Reading a nanobody interface on a fimbrial protein

The target is a fimbrial protein from Enterobacterales: MMKMLCAVLLLGFAPHCFASDDGLGTVNITGFIHDNTCTVSTTDLQITMGNISDKQLEPAGKSGNQVKFTIGLKDCGSAASNVAVTFIGTAPAPGSPLIAVDDNPGAAKGVGIALLDDQQHTIPVNSSSRNYPLAASSPTASLDFFAQYTSFTDTVTSGPASASVTFNLTYQ

The starting binder is a nanobody of 116 residues: QVQLVESGGGLVRTGGSLRLSCAASGSVSGMLIVKWYRQAPGLQREWIATIWDNGFTKYASSVEGRFTGSRENEETVYLYLNNLEPEDTAVYYCEVQFRGSSDGYWGQGTQVTVSS

Co-folded model of the target and the binder:
């Protein structure tokens, strides 16, 4: 977020000039690793979700464009053959698979973020993904996912739509 | 070629029940999100239900408690219509978002007629 220079002769007042991230949301994904079978090479991801109008997201279940992202692994030992990812966050409603967007003043309402595995299956928030295979002959792996806005109400209010999640890896 | 077929409509008396089906065939990647709409003569199409691939559902207030959506498999979704009223008379459509696509595909619709 960029802030413009404003006159400061009135100490303590907020500037009237600021840059905003209109129509763009970001998903910040931070890794938590409790199992050191691989080293995560992708520690922080910032995914720009693109600009989409509230009309494109009405009614509930309408989705925006998918954005691919990848969690990279390196220094994988030969002991594990599979890995699953759990994205930890807050759902917008009980039982919803979506990640709630941040509840800031002016934030978009009625929209959440869906995370999908590489086969386009929904990975519900706080639930394990499918198992991704780890090749025994490779010290590296790339876990591909998709993110998209998805509405969960019949009326969507436009605004900033950002969320933060952590992920956890489970090896087998 | 993707083909979507709604079925299960018909004539039913007030208080009756029907089961609608939305089935996909052809080279399909599977249903990610299925939405149900209805359109009565002279009215705009109305969203009534959404079924996600993990089983989560959401309903319009006009049908909540009476209609139930369920996912059968990657190619078929049902909508159970219970306690039908004459104002539920409409053509019912499914719109399917398949895995790997942001576009929706529409079926031809199935007529539901509720008599008093």
């Amino acid at each position: 977020m960029m802030k413009m220079l404003c006159a400061v002769l009135l100490l303590g007042f907020a500037p009237h000039c600021f840059a905003s991230d209109d129509g763009l949301g970001t998903v910040n994904i931070t890794g938590f690793i409790h199992d050191n079978t691989c080293t995560v090479s992708t520690t922080d991801l910032q995914i720009t979700m693109g600009n989409i109008s509230d009309k494109q997201l009405e009614p509930a279940g309408k989705s925006g464009n998918q954005v691919k992202f990848t969690i990279g692994l390196k220094d994988c030992g030969s002991a594990a053959s599979n890995v699953a990812v759990t994205f930890i966050g807050t759902a917008p409603a009980p039982g919803s698979p979506l990640i709630a967007v941040d509840d800031n003043p002016g934030a978009a309402k009625g929209v959440g973020i869906a995370l999908l595995d590489d086969q386009q299956h929904t990975i519900p928030v706080n639930s394990s993904s499918r198992n991704y295979p780890l090749a025994a002959s490779s010290p590296t792996a790339s876990l591909d996912f998709f993110a998209q806005y998805t509405s969960f109400t019949d009326t969507v209010t436009s605004g900033p739509a950002s969320a933060s999640v952590t992920f956890n890896l489970t090896y087998q | 070629q993707v083909q979507l077929v709604e079925s299960g409509g018909g004539l039913v008396r007030t208080g009756g029940s029907l089961r609608l089906s939305c089935a996909a065939s052809g080279s399909v990647s599977g249903m990610l999100i299925v939405k149900w709409y209805r359109q009565a003569p002279g009215l705009q199409r109305e969203w009534i239900a959404t079924i996600w691939d993990n089983g989560f559902t959401k309903y319009a207030s006009s049908v909540e408690g009476r209609f139930t959506g369920s996912r059968e498999n990657e190619e078929t979704v049902y909508l159970y219509l219970n306690n039908l009223e004459p104002e539920d008379t409409a053509v019912y459509y499914c719109e399917v978002q398949f895995r790997g696509s942001s576009d929706g595909y529409w079926g031809q619709g199935t007529q539901v007629t509720v008599s008093s």

The site consists mostly of target loops, around Pro59–Gln66, Ala93–Pro97, Gln119–Pro124 and Phe152–Asp154, with strand residues such as Leu116, Gln148 and Thr150. All structures and binding outcomes here come from computation rather than experiment.

Numbering runs sequentially along each chain, without an antibody scheme. Mutations are always in the nanobody, and each variant is made from and compared with the reference, the best design so far.

1. Does Arg99→Tyr, in CDR3, enhance binding? No, it reduces predicted binding. Arginine lies against the target's Gln120 and His121, hydrogen bonding to the backbone of the first and also to the second. Tyrosine keeps only the packing against His121, so the lost bonds probably matter.

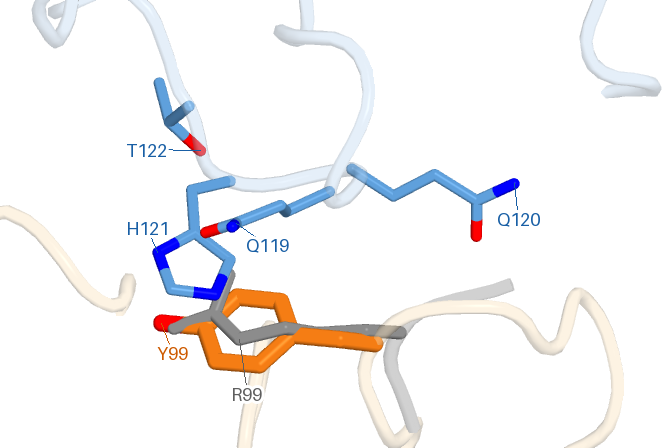
Arg99→Tyr beside target Gln120 and His121, with the old side chain gray, the new one orange and target residues blue. These views use one predicted model apiece and draw its polar contacts as dashes; the text follows the consensus of the predictions, so the two can differ.

2. Does binding rise after Leu32→Gly, in CDR1? No, predicted binding falls sharply. Leucine only grazes the target's Leu116, Gln120, Thr122 and Gln148, yet with glycine the nanobody cannot be placed reliably. Such light contacts hardly explain this; leucine may also support the shape of its loop.

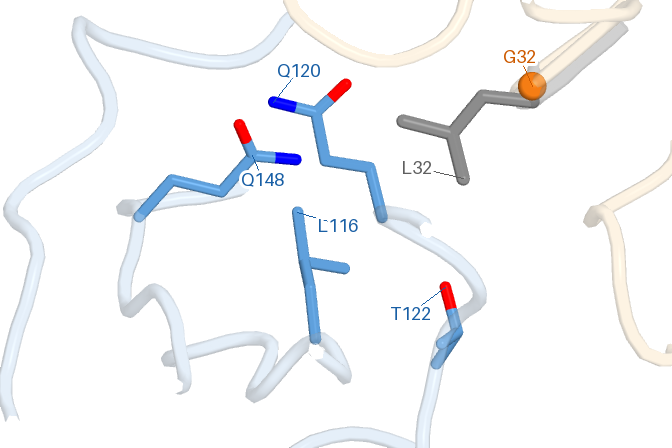
Leu32→Gly near target Leu116, Gln120, Thr122 and Gln148.

3. Would Gly100→Leu, in CDR3, make a stronger or a weaker candidate? Weaker, the prediction suggests. Glycine brushes the target's Gln120, while leucine rests against it. The added contact does not explain the loss, but the loop may need glycine's small size or flexibility.

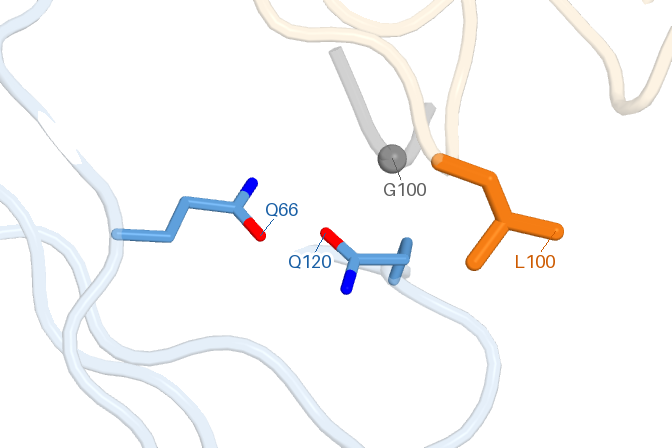
Gly100→Leu near target Gln66 and Gln120.

4. Is the variant with Ile33→Val in CDR1 and Ser102→Gln in CDR3 the better binder? Yes, it is predicted better. Valine keeps isoleucine's contact with the target's Gly61. Serine skims target Gly64 and Asn65, and the longer glutamine extends this light contact to Ser63, Gln66 and Gln148. That polar patch plausibly suits an amide, but neither mutation can be credited alone. Both enter the reference.

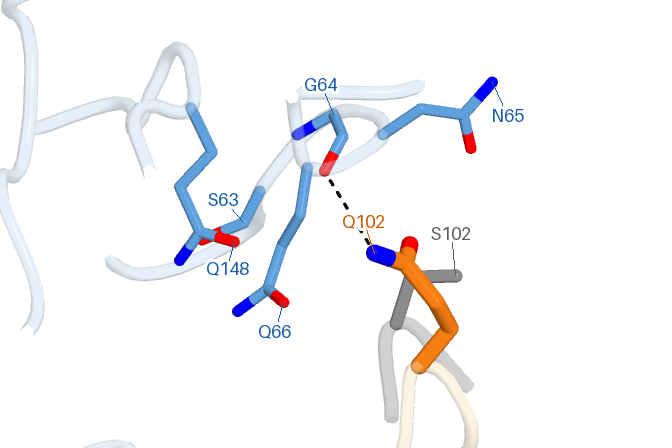
Ser102→Gln beside target Ser63–Gln66 and Gln148.

5. Do Asn54→Arg and Phe56→Tyr, both in CDR2, favor or disfavor binding? They do neither in the prediction. Position 54 trades contact with the target's Pro97 for Thr122 and Pro124, adding a hydrogen bond to the Thr122 backbone. Tyrosine covers target Gly95, Ser96 and Pro97 as phenylalanine does, suggesting that either ring serves. The reference stays unchanged.

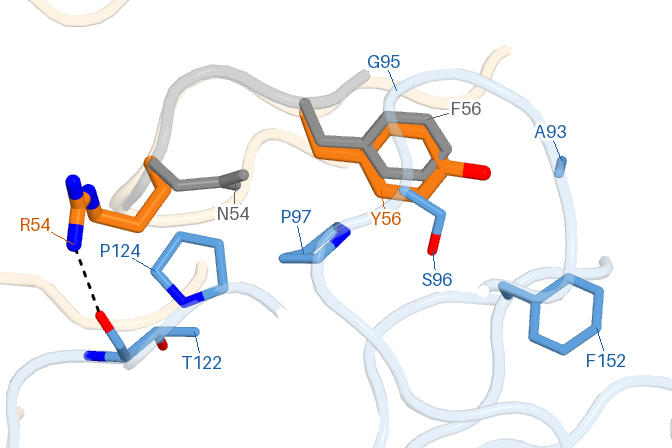
Asn54→Arg and Phe56→Tyr near target Gly95–Pro97, Thr122 and Pro124.

6. Are Thr50→Phe and Lys58→Met, in CDR2, likely to strengthen binding? No, they are expected to weaken it greatly. Both original residues touch the target's Ala60, and threonine hydrogen bonds to its backbone. Both replacements meet target Phe152 instead. The nanobody's Val33 loses Gly61, though its Lys35 gains that contact, and its Trp52 leaves Ala60 and Gly61 for Leu98 and Thr122. The new hydrophobic contacts apparently cannot repay this disrupted fit.

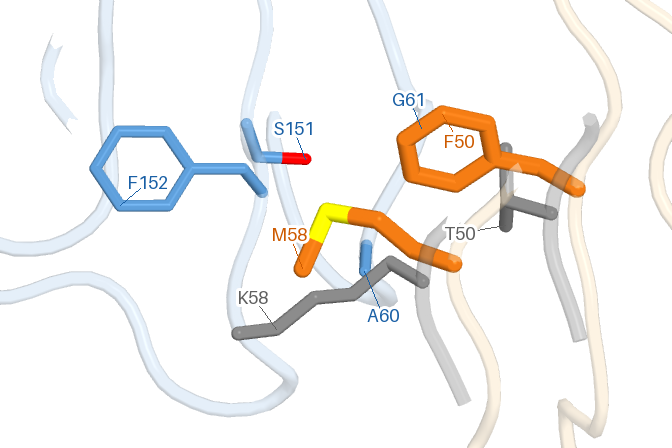
Thr50→Phe and Lys58→Met near target Ala60, Gly61 and Phe152.

7. Does Arg99→Tyr with Gln102→Ser enhance binding? No, it greatly reduces predicted binding. Tyrosine again gives up the hydrogen bonds to the target's Gln120 and His121, and serine makes no lasting target contact. The nanobody's Asn54 gains a bond to the backbone of target Gly95, but that seems insufficient when CDR3 loosens at two points.

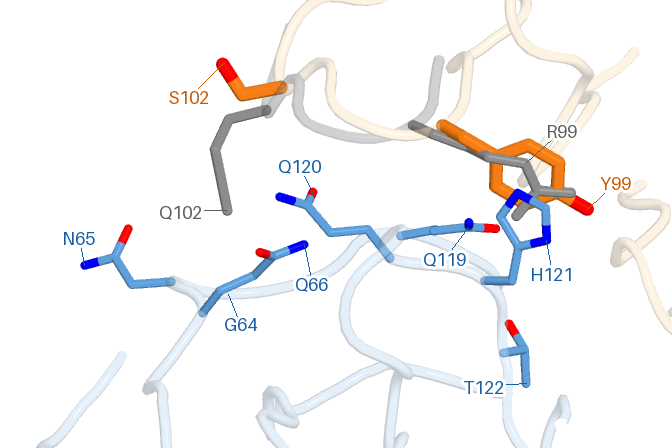
Arg99→Tyr and Gln102→Ser near target Gly64–Gln66, Gln120 and His121.

8. Does binding rise after Phe56→Ser? No, predicted binding falls steeply. Phenylalanine lies across the target's Gly95–Pro97, and with serine no dependable pose emerges. A flat ring suits proline and exposed backbone, and serine is probably too small to cover them.

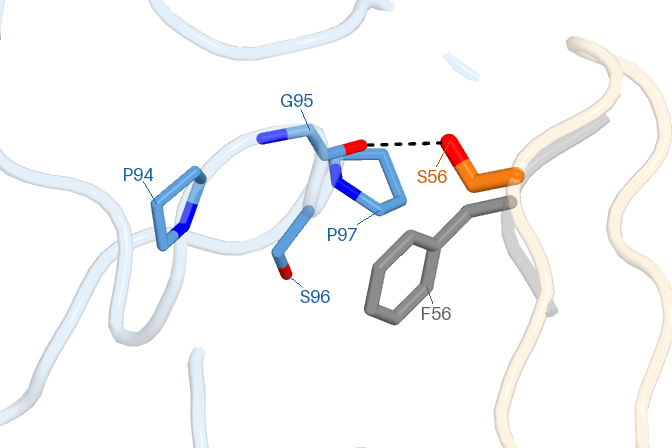
Phe56→Ser beside target Pro94–Pro97.

9. Would Asp53→Glu with Phe56→Leu, in CDR2, make a stronger or a weaker candidate? Much weaker, by prediction. Aspartate hydrogen bonds to the target's Thr122, including its backbone, while phenylalanine covers Gly95–Pro97. The variant has no reliable placement. Glutamate may overreach and leucine lacks a flat face, but their effects cannot be separated.

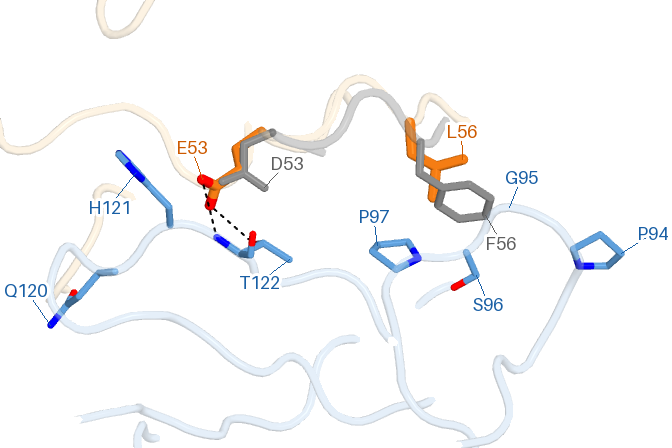
Asp53→Glu and Phe56→Leu near target Gly95–Pro97 and Thr122.

10. Is the variant with Leu32→Glu in CDR1 and Trp52→Phe in CDR2 the better binder? No, it is predicted far worse. Glutamate replaces leucine's light contacts with a hydrogen bond to the target's Thr122, while the nanobody's Asp53 loses one to that residue. The smaller ring at 52 leaves target Ala60, Gly61 and Thr150, keeps Phe152 and gains Pro97. Among other shifts, the nanobody's Val33 loses Gly61 and its Arg99 loses the Gln120 backbone bond. The two acids may compete for Thr122, though this pair cannot settle the cause.

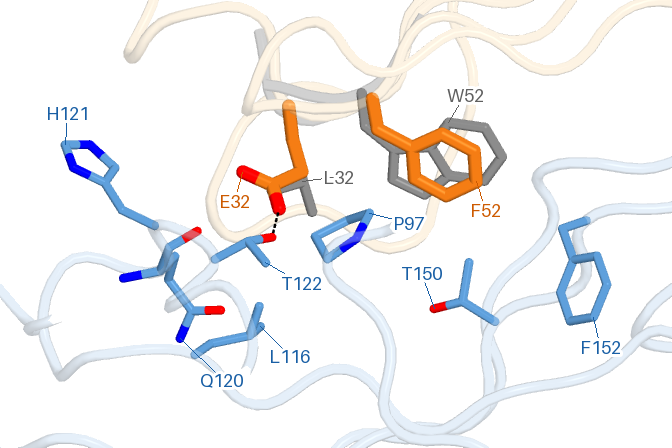
Leu32→Glu and Trp52→Phe near target Pro97, Thr122, Thr150 and Phe152.

11. Do Phe56→Met and Gly100→Thr favor or disfavor binding? They strongly disfavor predicted binding. The ring over the target's Gly95–Pro97 and the glycine beside Gln120 both go, and the pose becomes uncertain. Each position has already suffered from a single mutation, so either could be responsible.

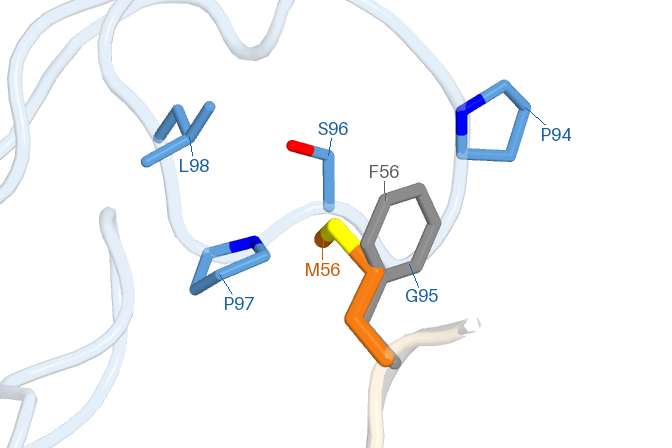
Phe56→Met beside target Pro94–Leu98, with the variant laid onto the earlier design's pose.

12. Are Asp53→Ser in CDR2 and Gln97→Arg in CDR3 likely to strengthen binding? No, they are expected to weaken it severely. Aspartate bonds to the target's Thr122 and glutamine lightly meets Gly61 and Ser63, whereas the variant yields no trustworthy pose. Serine may be too short to reach Thr122, or arginine may sit poorly near the target's positive Lys62.

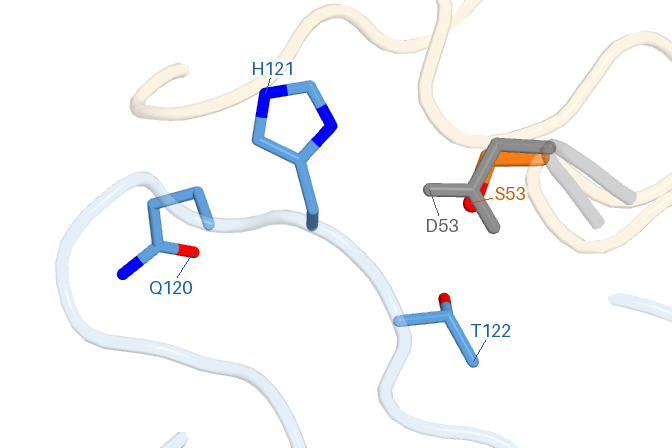
Asp53→Ser beside target Gln120–Thr122, with the variant laid onto the earlier design's pose.

13. Does Val33→Ile with Gly100→Val enhance binding? No, it greatly reduces predicted binding. Position 33 still meets the target's Gly61 and position 100 still brushes Gln120, so the contacts offer no explanation. Branched valine could strain a loop that prefers glycine, but restoring isoleucine may also contribute.

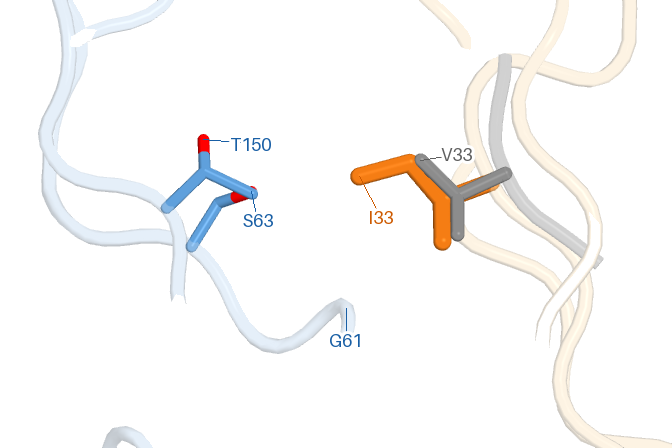
Val33→Ile near target Gly61, Ser63 and Thr150.

14. Does binding rise after Arg99→Tyr and Gln102→Asn? No, predicted binding falls. Tyrosine again keeps only the target's His121, although the backbone of the nanobody's Gly100 now bonds to Gln120. Asparagine retains light contact with target Asn65, Gln66 and Gln148 but loses Ser63 and Gly64. The drop is milder than with Tyr99 and Ser102, hinting that an amide helps at 102.

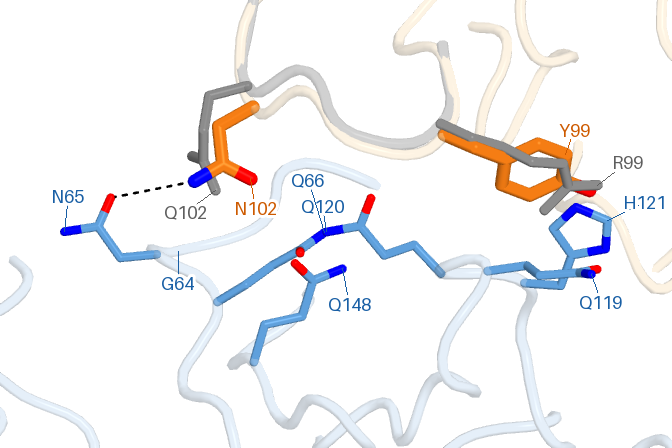
Arg99→Tyr and Gln102→Asn near target Asn65, Gln66, Gln120, His121 and Gln148.

15. Would Lys35→Arg, in CDR1, make a stronger or a weaker candidate? Stronger, according to the prediction. Arginine keeps lysine's contact with the target's Pro59, adds Lys62 and hydrogen bonds to the Gly61 backbone. The nanobody's Glu95 regains a salt bridge with Lys62 seen in the starting design, and its Gln102 bonds to the Ser63 backbone. These gains seem to outweigh placing a positive charge near Lys62. Arg35 joins the reference.

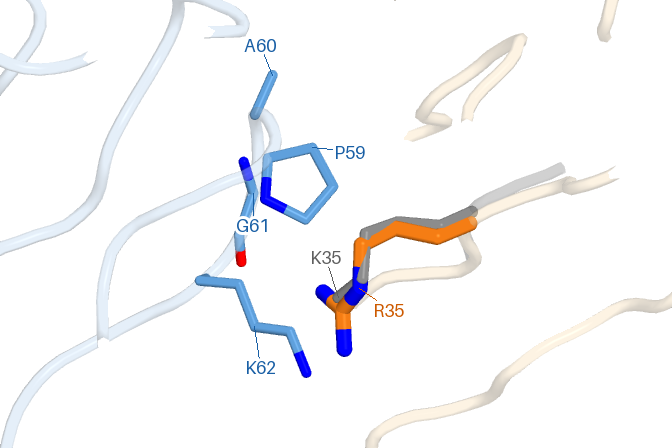
Lys35→Arg beside target Pro59–Lys62.

16. Is the Trp52→Phe variant the better binder? No, it is predicted comparable. Phenylalanine keeps the target's Gly61 and Thr150 but loses Ala60 and Phe152, and the nanobody's Gln102 loses its Ser63 bond. The larger ring appears dispensable, which casts suspicion on Glu32 in variant 10, though that reference differed. Trp52 stays in the reference.

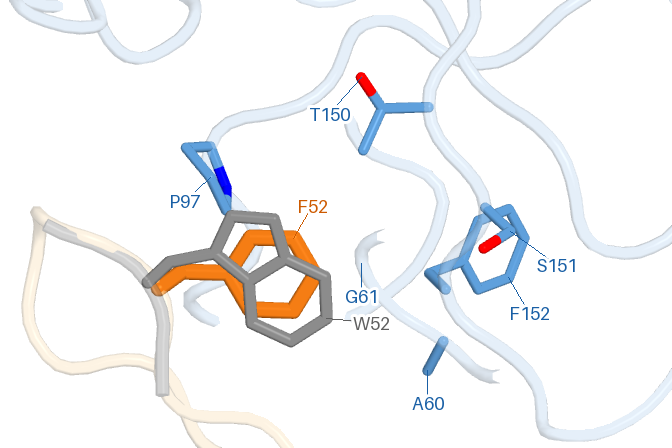
Trp52→Phe near target Ala60, Gly61, Thr150 and Phe152.

17. Do Arg35→Leu and Trp52→Phe together favor or disfavor binding? They favor predicted binding. Leucine keeps only the target's Pro59, phenylalanine keeps only Gly61, and the nanobody's Gln102 again loses its Ser63 bond. Since Phe52 alone is neutral, the gain points to Leu35, at least alongside Phe52. Leucine plausibly offers proline a nonpolar partner while removing the repulsion with target Lys62. Both mutations are kept.

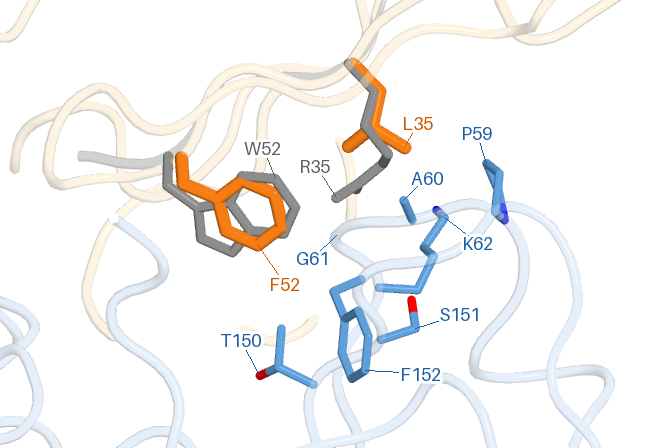
Arg35→Leu and Trp52→Phe near target Pro59–Lys62, Thr150 and Phe152.

Variant 17 is the best design overall, with a confidently modelled interface and far better predicted binding than the start. It carries Ile33→Val, Lys35→Leu, Trp52→Phe and Ser102→Gln: QVQLVESGGGLVRTGGSLRLSCAASGSVSGMLVVLWYRQAPGLQREWIATIFDNGFTKYASSVEGRFTGSRENEETVYLYLNNLEPEDTAVYYCEVQFRGSQDGYWGQGTQVTVSS

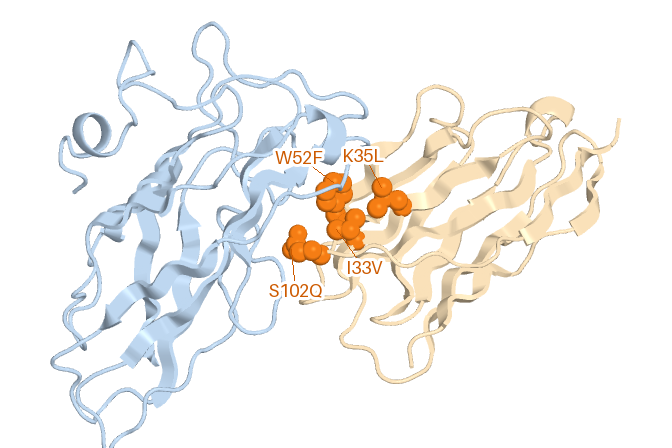
The final complex, with the target pale blue, the nanobody pale orange and side chains that differ from the start as orange spheres.

What does this target want from a binder? Along its Pro59–Lys62 loop, the predictions favor close, mostly nonpolar packing from the nanobody's Val33, Leu35 and an aromatic residue at 52. The best design also keeps Thr50 and Lys58 against Ala60, framework Tyr37 and Trp47 against Pro59, and Glu95 paired with Lys62; the last three nanobody residues are never varied here.

Over the target's Gly95–Pro97, the predictions favor an aromatic ring at nanobody position 56. Along Gln120–Thr122 they favor hydrogen bonds from Arg99 and probably Asp53, which is only mutated in pairs. They also favor leucine at 32 near target Leu116, glycine at 100 and, more tentatively, glutamine at 102 near target Asn65.

They disfavor losing the ring at 56, putting tyrosine at 99, adding bulk at 100, placing glycine or perhaps an acid at 32, and making 50 and 58 hydrophobic together. Extra contacts alone do not improve predicted binding, and those that displace the existing fit are best avoided.